# A nanobody against a putative oxidoreductase

The surface covered by this nanobody ran from an exposed tryptophan and glutamate on a helix, across hydrophobic side chains, to a polar patch. It belonged to a putative oxidoreductase from Pseudomonadota.

Target sequence: MQETKTGGAVVNISSTSAVSGDGPAHYCASKAALMGLTRGMAKELAPQGIRVNTLVPGPTNTPMMQGIPQEWADAIIKGVPMGRMAEPDDIAKVAVFLASDDSGFVTGQNVAVNGGSAFL

Starting nanobody, numbered sequentially: QVQLQESGGGLVQAGGSLRLSCAASGITSINSIIAWYRQTPGKQRERIAIILLDGDTKYVDSVKGRFTISRDDAKNTMYLQMNSLIPEDTAVYYCNLQNLPDYRYTEFWGRGTQVTVSS

The two are predicted to dock like this:
Amino acid sequence: MQETKTGGAVVNISSTSAVSGDGPAHYCASKAALMGLTRGMAKELAPQGIRVNTLVPGPTNTPMMQGIPQEWADAIIKGVPMGRMAEPDDIAKVAVFLASDDSGFVTGQNVAVNGGSAFL
Amino acid sequence: QVQLQESGGGLVQAGGSLRLSCAASGITSINSIIAWYRQTPGKQRERIAIILLDGDTKYVDSVKGRFTISRDDAKNTMYLQMNSLIPEDTAVYYCNLQNLPDYRYTEFWGRGTQVTVSS
């Protein structure tokens, strides 16, 4: 789990496991804790002009995911309304947006980037 | 510790039936793809039956109509019902469980159970 801090913006990385329960219990708990931490830090740091958000990526076409059996790839894509996995760049663009002044009024939020595969 | 343990193998006469079981521990079969494979000496392991995430089942042609894969989630156990057995079905049979928690692929194998079909 990595936390990124850039010029008065913090972007935490979490998972839909936090809300769905998909995964080991302690993993789901840690990912849910990050969402709570984001809300708490956002309120605490807002007077200092520091924004804190959580990025929640969906299934992403990484080297690990490229090697999975076709039945899993088919099932994942069937579950994504936009009809594909994200590319790493799809996720990176939102991370950059959350770290930049373009999102200057966004704080405390869980921002899902998943082509419609899950709703927070 | 995840473990898969097959049982129900053995020696059977041609035309007979066997039911293989695969008990899972340390992991649930829910949200998993479940399959049975078999391997004869000198050949590569062959997937012969699979239950997909939507519950759809698929079989290779050589066992279609004779074998039935199933699962009992309450017992965390997978089954392969094998009917009308022929000597060509002689093999070591393995159960296989796959899941993808948080998009992290994991795959588990049983130790295998011998099925021998005599003429």
């Amino acid at each position: 789990m990595q936390e990124t801090k850039t010029g008065g913006a913090v972007v935490n990385i979490s998972s839909t496991s936090a809300v769905s329960g998909d995964g080991p219990a302690h993993y789901c708990a840690s990912k849910a804790a990050l969402m709570g931490l984001t809300r708490g830090m956002a309120k605490e740091l807002a007077p200092q002009g520091i924004r804190v958000n959580t990025l929640v990526p969906g299934p992403t076409n990484t080297p690990m995911m490229q090697g999975i059996p076709q039945e899993w790839a088919d099932a994942i894509i069937k579950g994504v309304p936009m009809g594909r996995m994200a590319e790493p760049d799809d996720i990176a663009k939102v991370a950059v947006f959350l770290a930049s002044d373009d999102s200057g009024f966004v704080t405390g939020q869980n921002v899902a980037v998943n082509g419609g595969s899950a709703f927070l | 510790q995840v473990q898969l343990q097959e049982s129900g193998g053995g020696l059977v006469q041609a035309g007979g039936s066997l039911r293989l079981s695969c008990a899972a521990s340390g992991i649930t079969s829910i949200n998993s793809i479940i399959a049975w494979y078999r391997q004869t000496p000198g050949k590569q392991r062959e997937r012969i039956a699979i239950i997909l995430l939507d519950g759809d089942t698929k079989y290779v042609d050589s066992v279609k109509g004779r074998f039935t894969i199933s699962r009992d989630d309450a017992k965390n156990t997978m089954y392969l019902q094998m009917n009308s057995l022929i000597p060509e079905d002689t093999a070591v049979y393995y159960c296989n469980l796959q899941n993808l928690p948080d998009y992290r692929y994991t795959e588990f194998w049983g130790r295998g159970t011998q099925v021998t079909v005599s003429s």

At the outset, the binder's framework, CDR1 and CDR2 gathered around target E71 and W72, while CDR3 reached from W72 toward S15 and Y27. All structures were computed, and each change was judged from the predicted interface rather than by experiment.

## Around the target's W72 and P59

The first round combined I33V, D54E and Y105A, which made for a far worse predicted binder. Binder I33 had touched target E71 and W72, D54 had formed a salt bridge with K78, and Y105 had rested against I68, P69 and W72. The variant could not be placed reliably, perhaps because two nonpolar contacts had shrunk together.

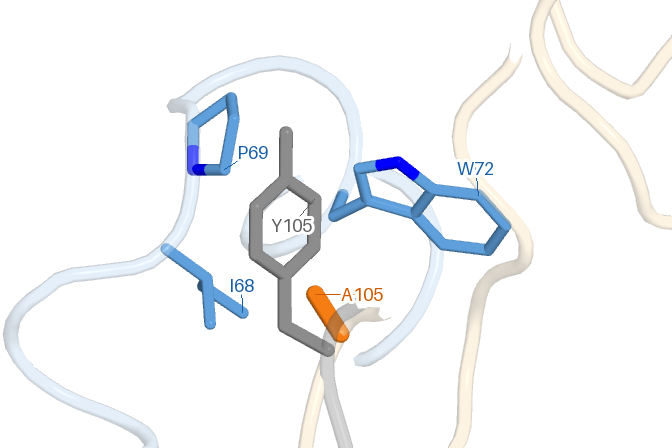
Y105A overlaid on the earlier pose near I68, P69 and W72, with the old side chain gray, the new one orange and target residues blue. Only one of the repeated predictions is pictured each time, with dashes for its possible hydrogen bonds; the discussion ignores those that don't recur across predictions.

The predicted affinity conferred by L53T and Y103D trailed far behind that of the working design, still the starting sequence. Binder L53 had leaned on target W72, and Y103 on G58, P59, M65 and I76. Smaller, more polar residues probably suited these surfaces poorly, and no dependable pose emerged.

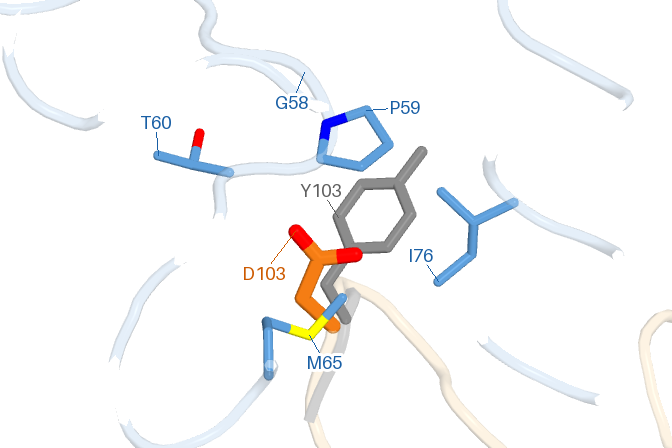
Y103D beside target G58, P59, M65 and I76.

Computationally, the binder carrying I33V and L100R bound much less favorably, with no clear placement. L100, in CDR3, had lain against target W72 and I76, where a charge may have been costly, although the trimmed I33 could also have contributed.

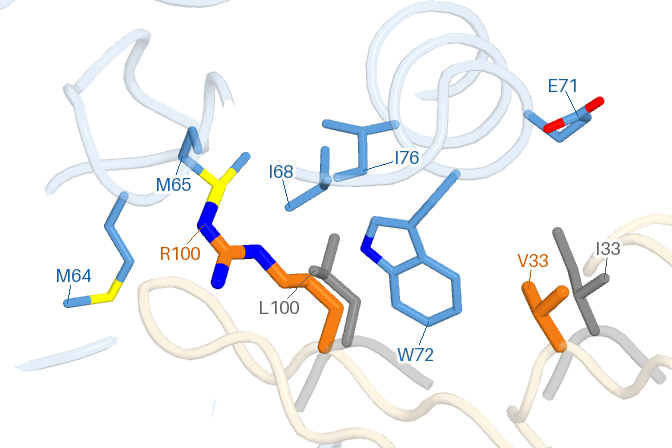
L100R and I33V near target I68, E71, W72 and I76.

When L52Y and Y103V were introduced, the predicted complex was far weaker and its geometry uncertain. Tyrosine may have crowded target E71, which binder L52 had touched, while valine probably could not span P59 to I76 as the ring had.

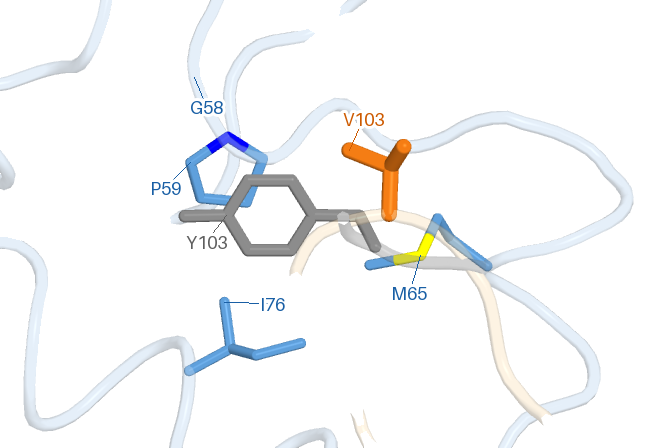
Y103V overlaid on the earlier pose, with target G58, P59, M65 and I76.

## The target's D22 loop and W72 helix

Next came N31F, I33F and P101Y, and this variant was predicted to bind more weakly than the working design. Binder F31 lost asparagine's faint contact with target W72, while F33 still met E71 and W72. Y101 spread over D22, G23, P24 and Y27, where proline had only grazed the first two. The contacts did not explain the decline.

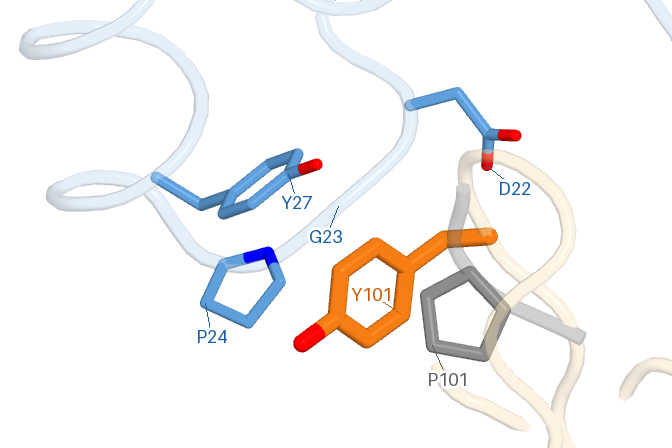
P101Y with target D22, G23, P24 and Y27.

With L53W and Q98N, the modelled interaction was reinforced. In CDR2, W53 kept leucine's contact with target W72 and extended to A75, plausibly because its broad ring covered more of the helix. The shorter N98 retained glutamine's hydrogen bond to W72 but gave up its packing there. Elsewhere, binder K58 gained a salt bridge with E71, L100 reached I68 and D102 reached S17, while I33 left E71. Both replacements entered the working design.

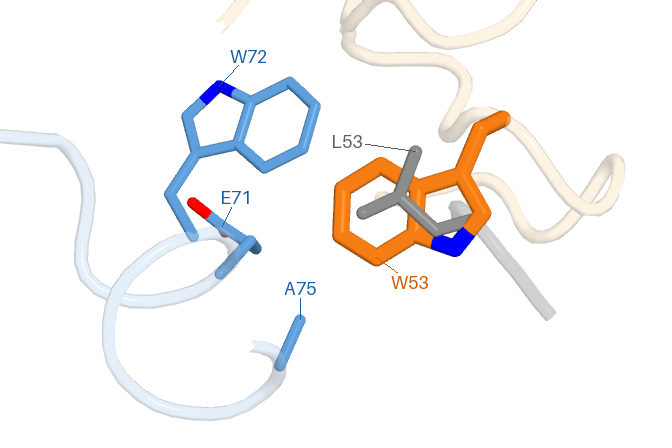
L53W with target E71, W72 and A75.

Adding N99R, L100M and P101Q to CDR3 made for a better predicted binder again. R99 only brushed target W72, as asparagine had. Flexible, nonpolar M100 kept leucine's partners, M65, I68, W72 and I76, while Q101 settled against G23, which proline had hardly reached. Binder R104 lost a contact with Y27. These modest shifts singled out no cause, and all three replacements were carried forward.

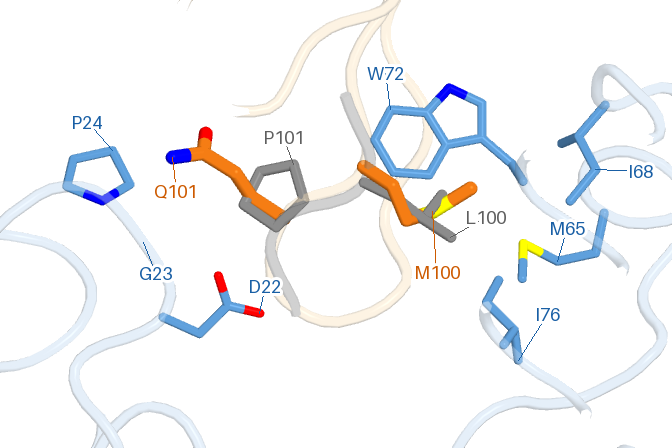
L100M and P101Q near target G23, M65, I68, W72 and I76.

The computed affinity with S32K, W53L and Q101P fell below that of the working design. Binder position 32 stayed marginal to target W72. Leucine at 53 kept W72 but surrendered E71 and A75, and proline withdrew from close contact with G23. Binder K58 lost its salt bridge, D102 lost S17, and Y103 exchanged G58 for M65. This supported the two earlier choices without separating them.

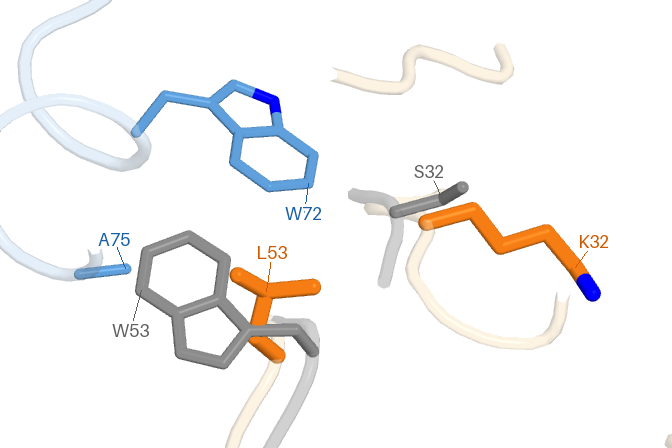
W53L and S32K near target W72 and A75, with the old binder overlaid on the new pose.

## The binder's CDR3 and neighboring loops

In the model, the binder carrying S32T, Y103E and Y105F bound far less favorably and found no convincing pose. S32 had been peripheral, and phenylalanine preserved the ring that had met target I68, P69 and W72. The likeliest culprit was glutamate, bringing charge to the site where Y103 had covered G58, P59 and I76.

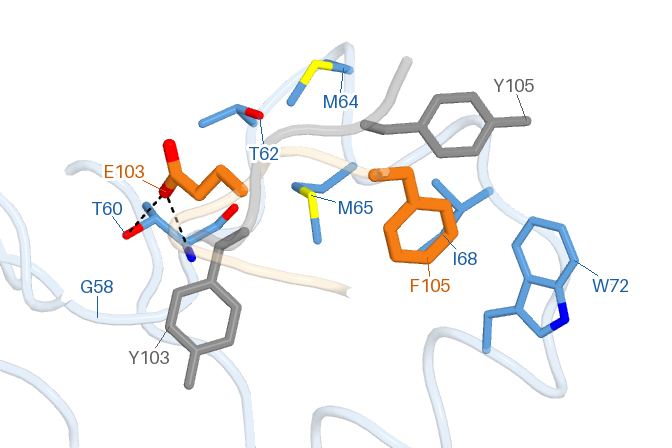
Y103E and Y105F near target G58, M65, I68 and W72.

When I33L, L52F and Y105D were introduced, the predicted complex became much weaker and lost its defined arrangement. The first two reshaped binder side chains touching target W72 and E71, respectively. The third offered a carboxylate to I68, P69 and W72, probably a poor substitute for an aromatic face.

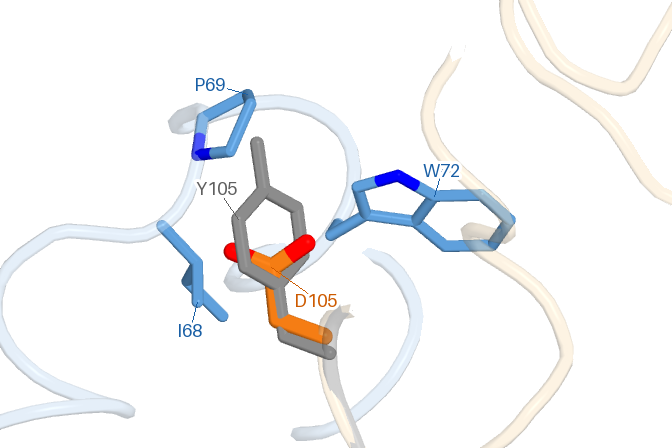
Y105D overlaid on the earlier pose, with target I68, P69 and W72.

The variant with D102Y and Y103V was expected to bind far more weakly than the working design. Binder D102 had hydrogen-bonded to target S15 and Y27, touched S17, and made a backbone hydrogen bond to D22. Bulky tyrosine may have disrupted that network while valine removed the adjacent ring, though the pose was too uncertain to tell.

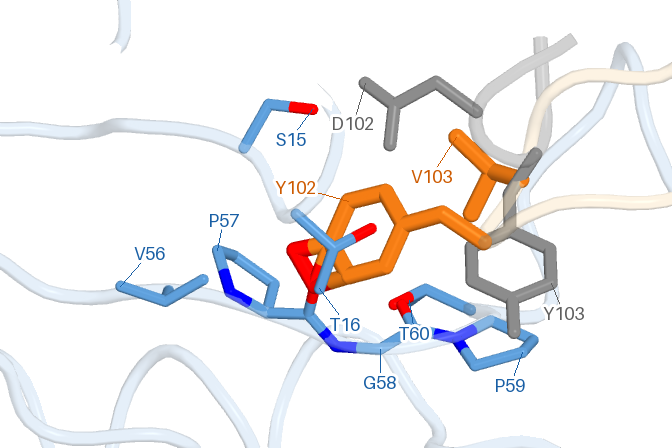
D102Y and Y103V near target S15, T16, G58 and P59.

With I33L and N98V, the modelled interaction was severely undermined, leaving no reliable placement. Both binder positions had contacted target W72. Leucine changed the branching at 33, and valine's side chain could not supply asparagine's hydrogen bond, so even modest changes seemed to matter here.

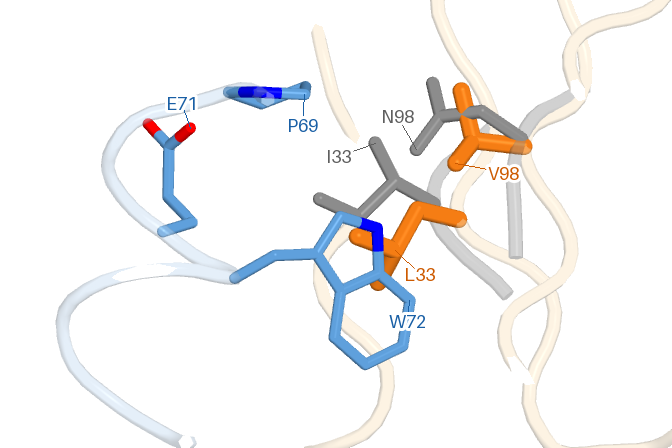
I33L and N98V overlaid on the earlier pose, with target P69, E71 and W72.

Together, N31T, L52A and D102G made for a much poorer predicted binder, with its position unresolved. Binder N31 had only skimmed target W72. More likely causes were alanine's short reach toward E71 and the loss of the carboxylate that had engaged S15 and Y27.

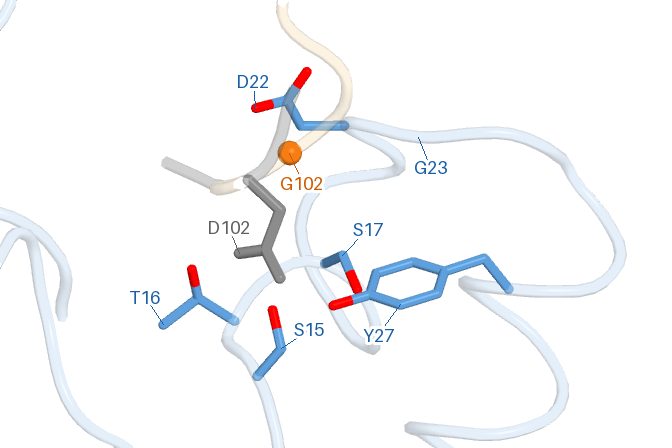
D102G overlaid on the earlier pose, with target S15, S17, D22 and Y27.

The predicted affinity conferred by N31T, S32P and Y105T lagged far behind the working design's, and no trustworthy pose remained. The CDR1 residues had made little contact with target W72, but proline could have distorted their loop. Threonine also offered I68, P69 and W72 much less surface than tyrosine had.

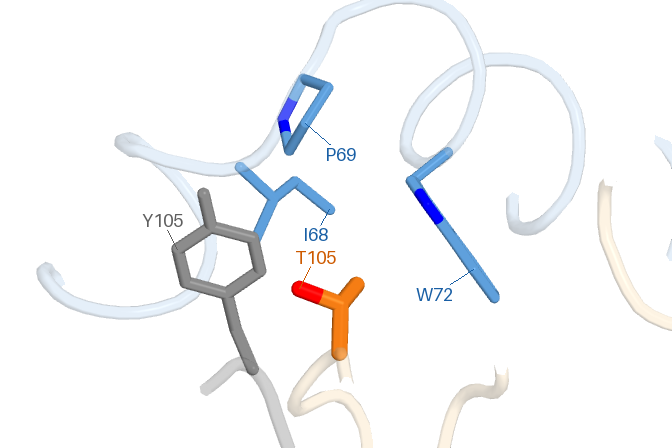
Y105T with target I68, P69 and W72.

## Polar contacts at the target's E71, S15 and W72

Computationally, the binder carrying K58W and D102R bound much less favorably and could not be docked with confidence. Tryptophan removed the charge that had paired with target E71. Arginine put a long hydrogen-bond donor where a compact acceptor had met S15 and Y27. Either change might have sufficed.

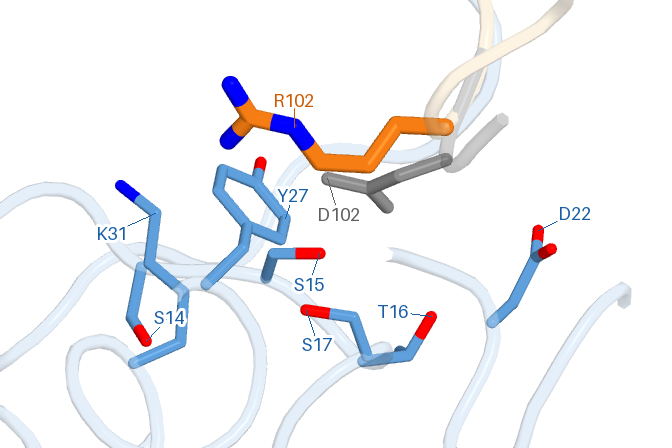
D102R overlaid on the earlier pose, with target S15, S17, D22 and Y27.

When N98F, D102T and Y105R were introduced, the predicted complex was far weaker, without a settled pose. Phenylalanine could not keep the hydrogen bond to target W72, threonine probably mimicked aspartate poorly at S15 and Y27, and arginine brought charge to the nonpolar patch at I68 and P69.

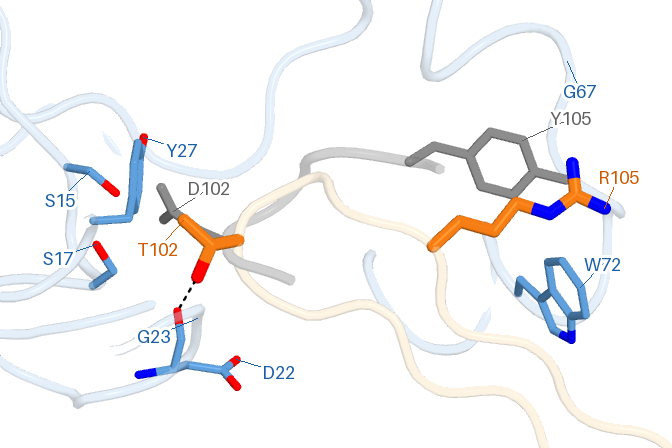
D102T and Y105R near target S15, Y27 and W72.

## The whole interface

The best design came from the seventh round and carried L53W, Q98N, N99R, L100M and P101Q. It was predicted to bind better than the starting nanobody, with moderate confidence in its interface.

Final nanobody: QVQLQESGGGLVQAGGSLRLSCAASGITSINSIIAWYRQTPGKQRERIAIILWDGDTKYVDSVKGRFTISRDDAKNTMYLQMNSLIPEDTAVYYCNLNRMQDYRYTEFWGRGTQVTVSS

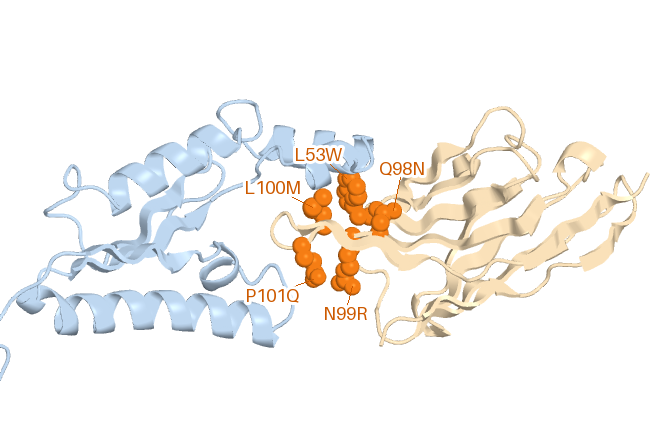
The final complex, with the target pale blue, the binder pale orange and the changed side chains as orange spheres.

What did this target want? Since replacements always came in groups, each preference remained an inference. The predictions favored surrounding target W72 with the binder's nonpolar I33 and M100, aromatic W53 and Y105, and a hydrogen-bonding amide at 98. Target E71 was best served by positive charges at binder R47 and K58, with aliphatic I50 and L52 alongside. Further along, the favored arrangement kept binder Y103 over G58, P59 and I76, a compact aspartate at 102 facing S15 and Y27, and Q101 against G23.

The predictions argued against small or charged residues at binder 103 and 105, charge at 100, and giving up the polar contacts at 58, 98 and 102. They also cautioned against adding bulk merely to touch more of the target.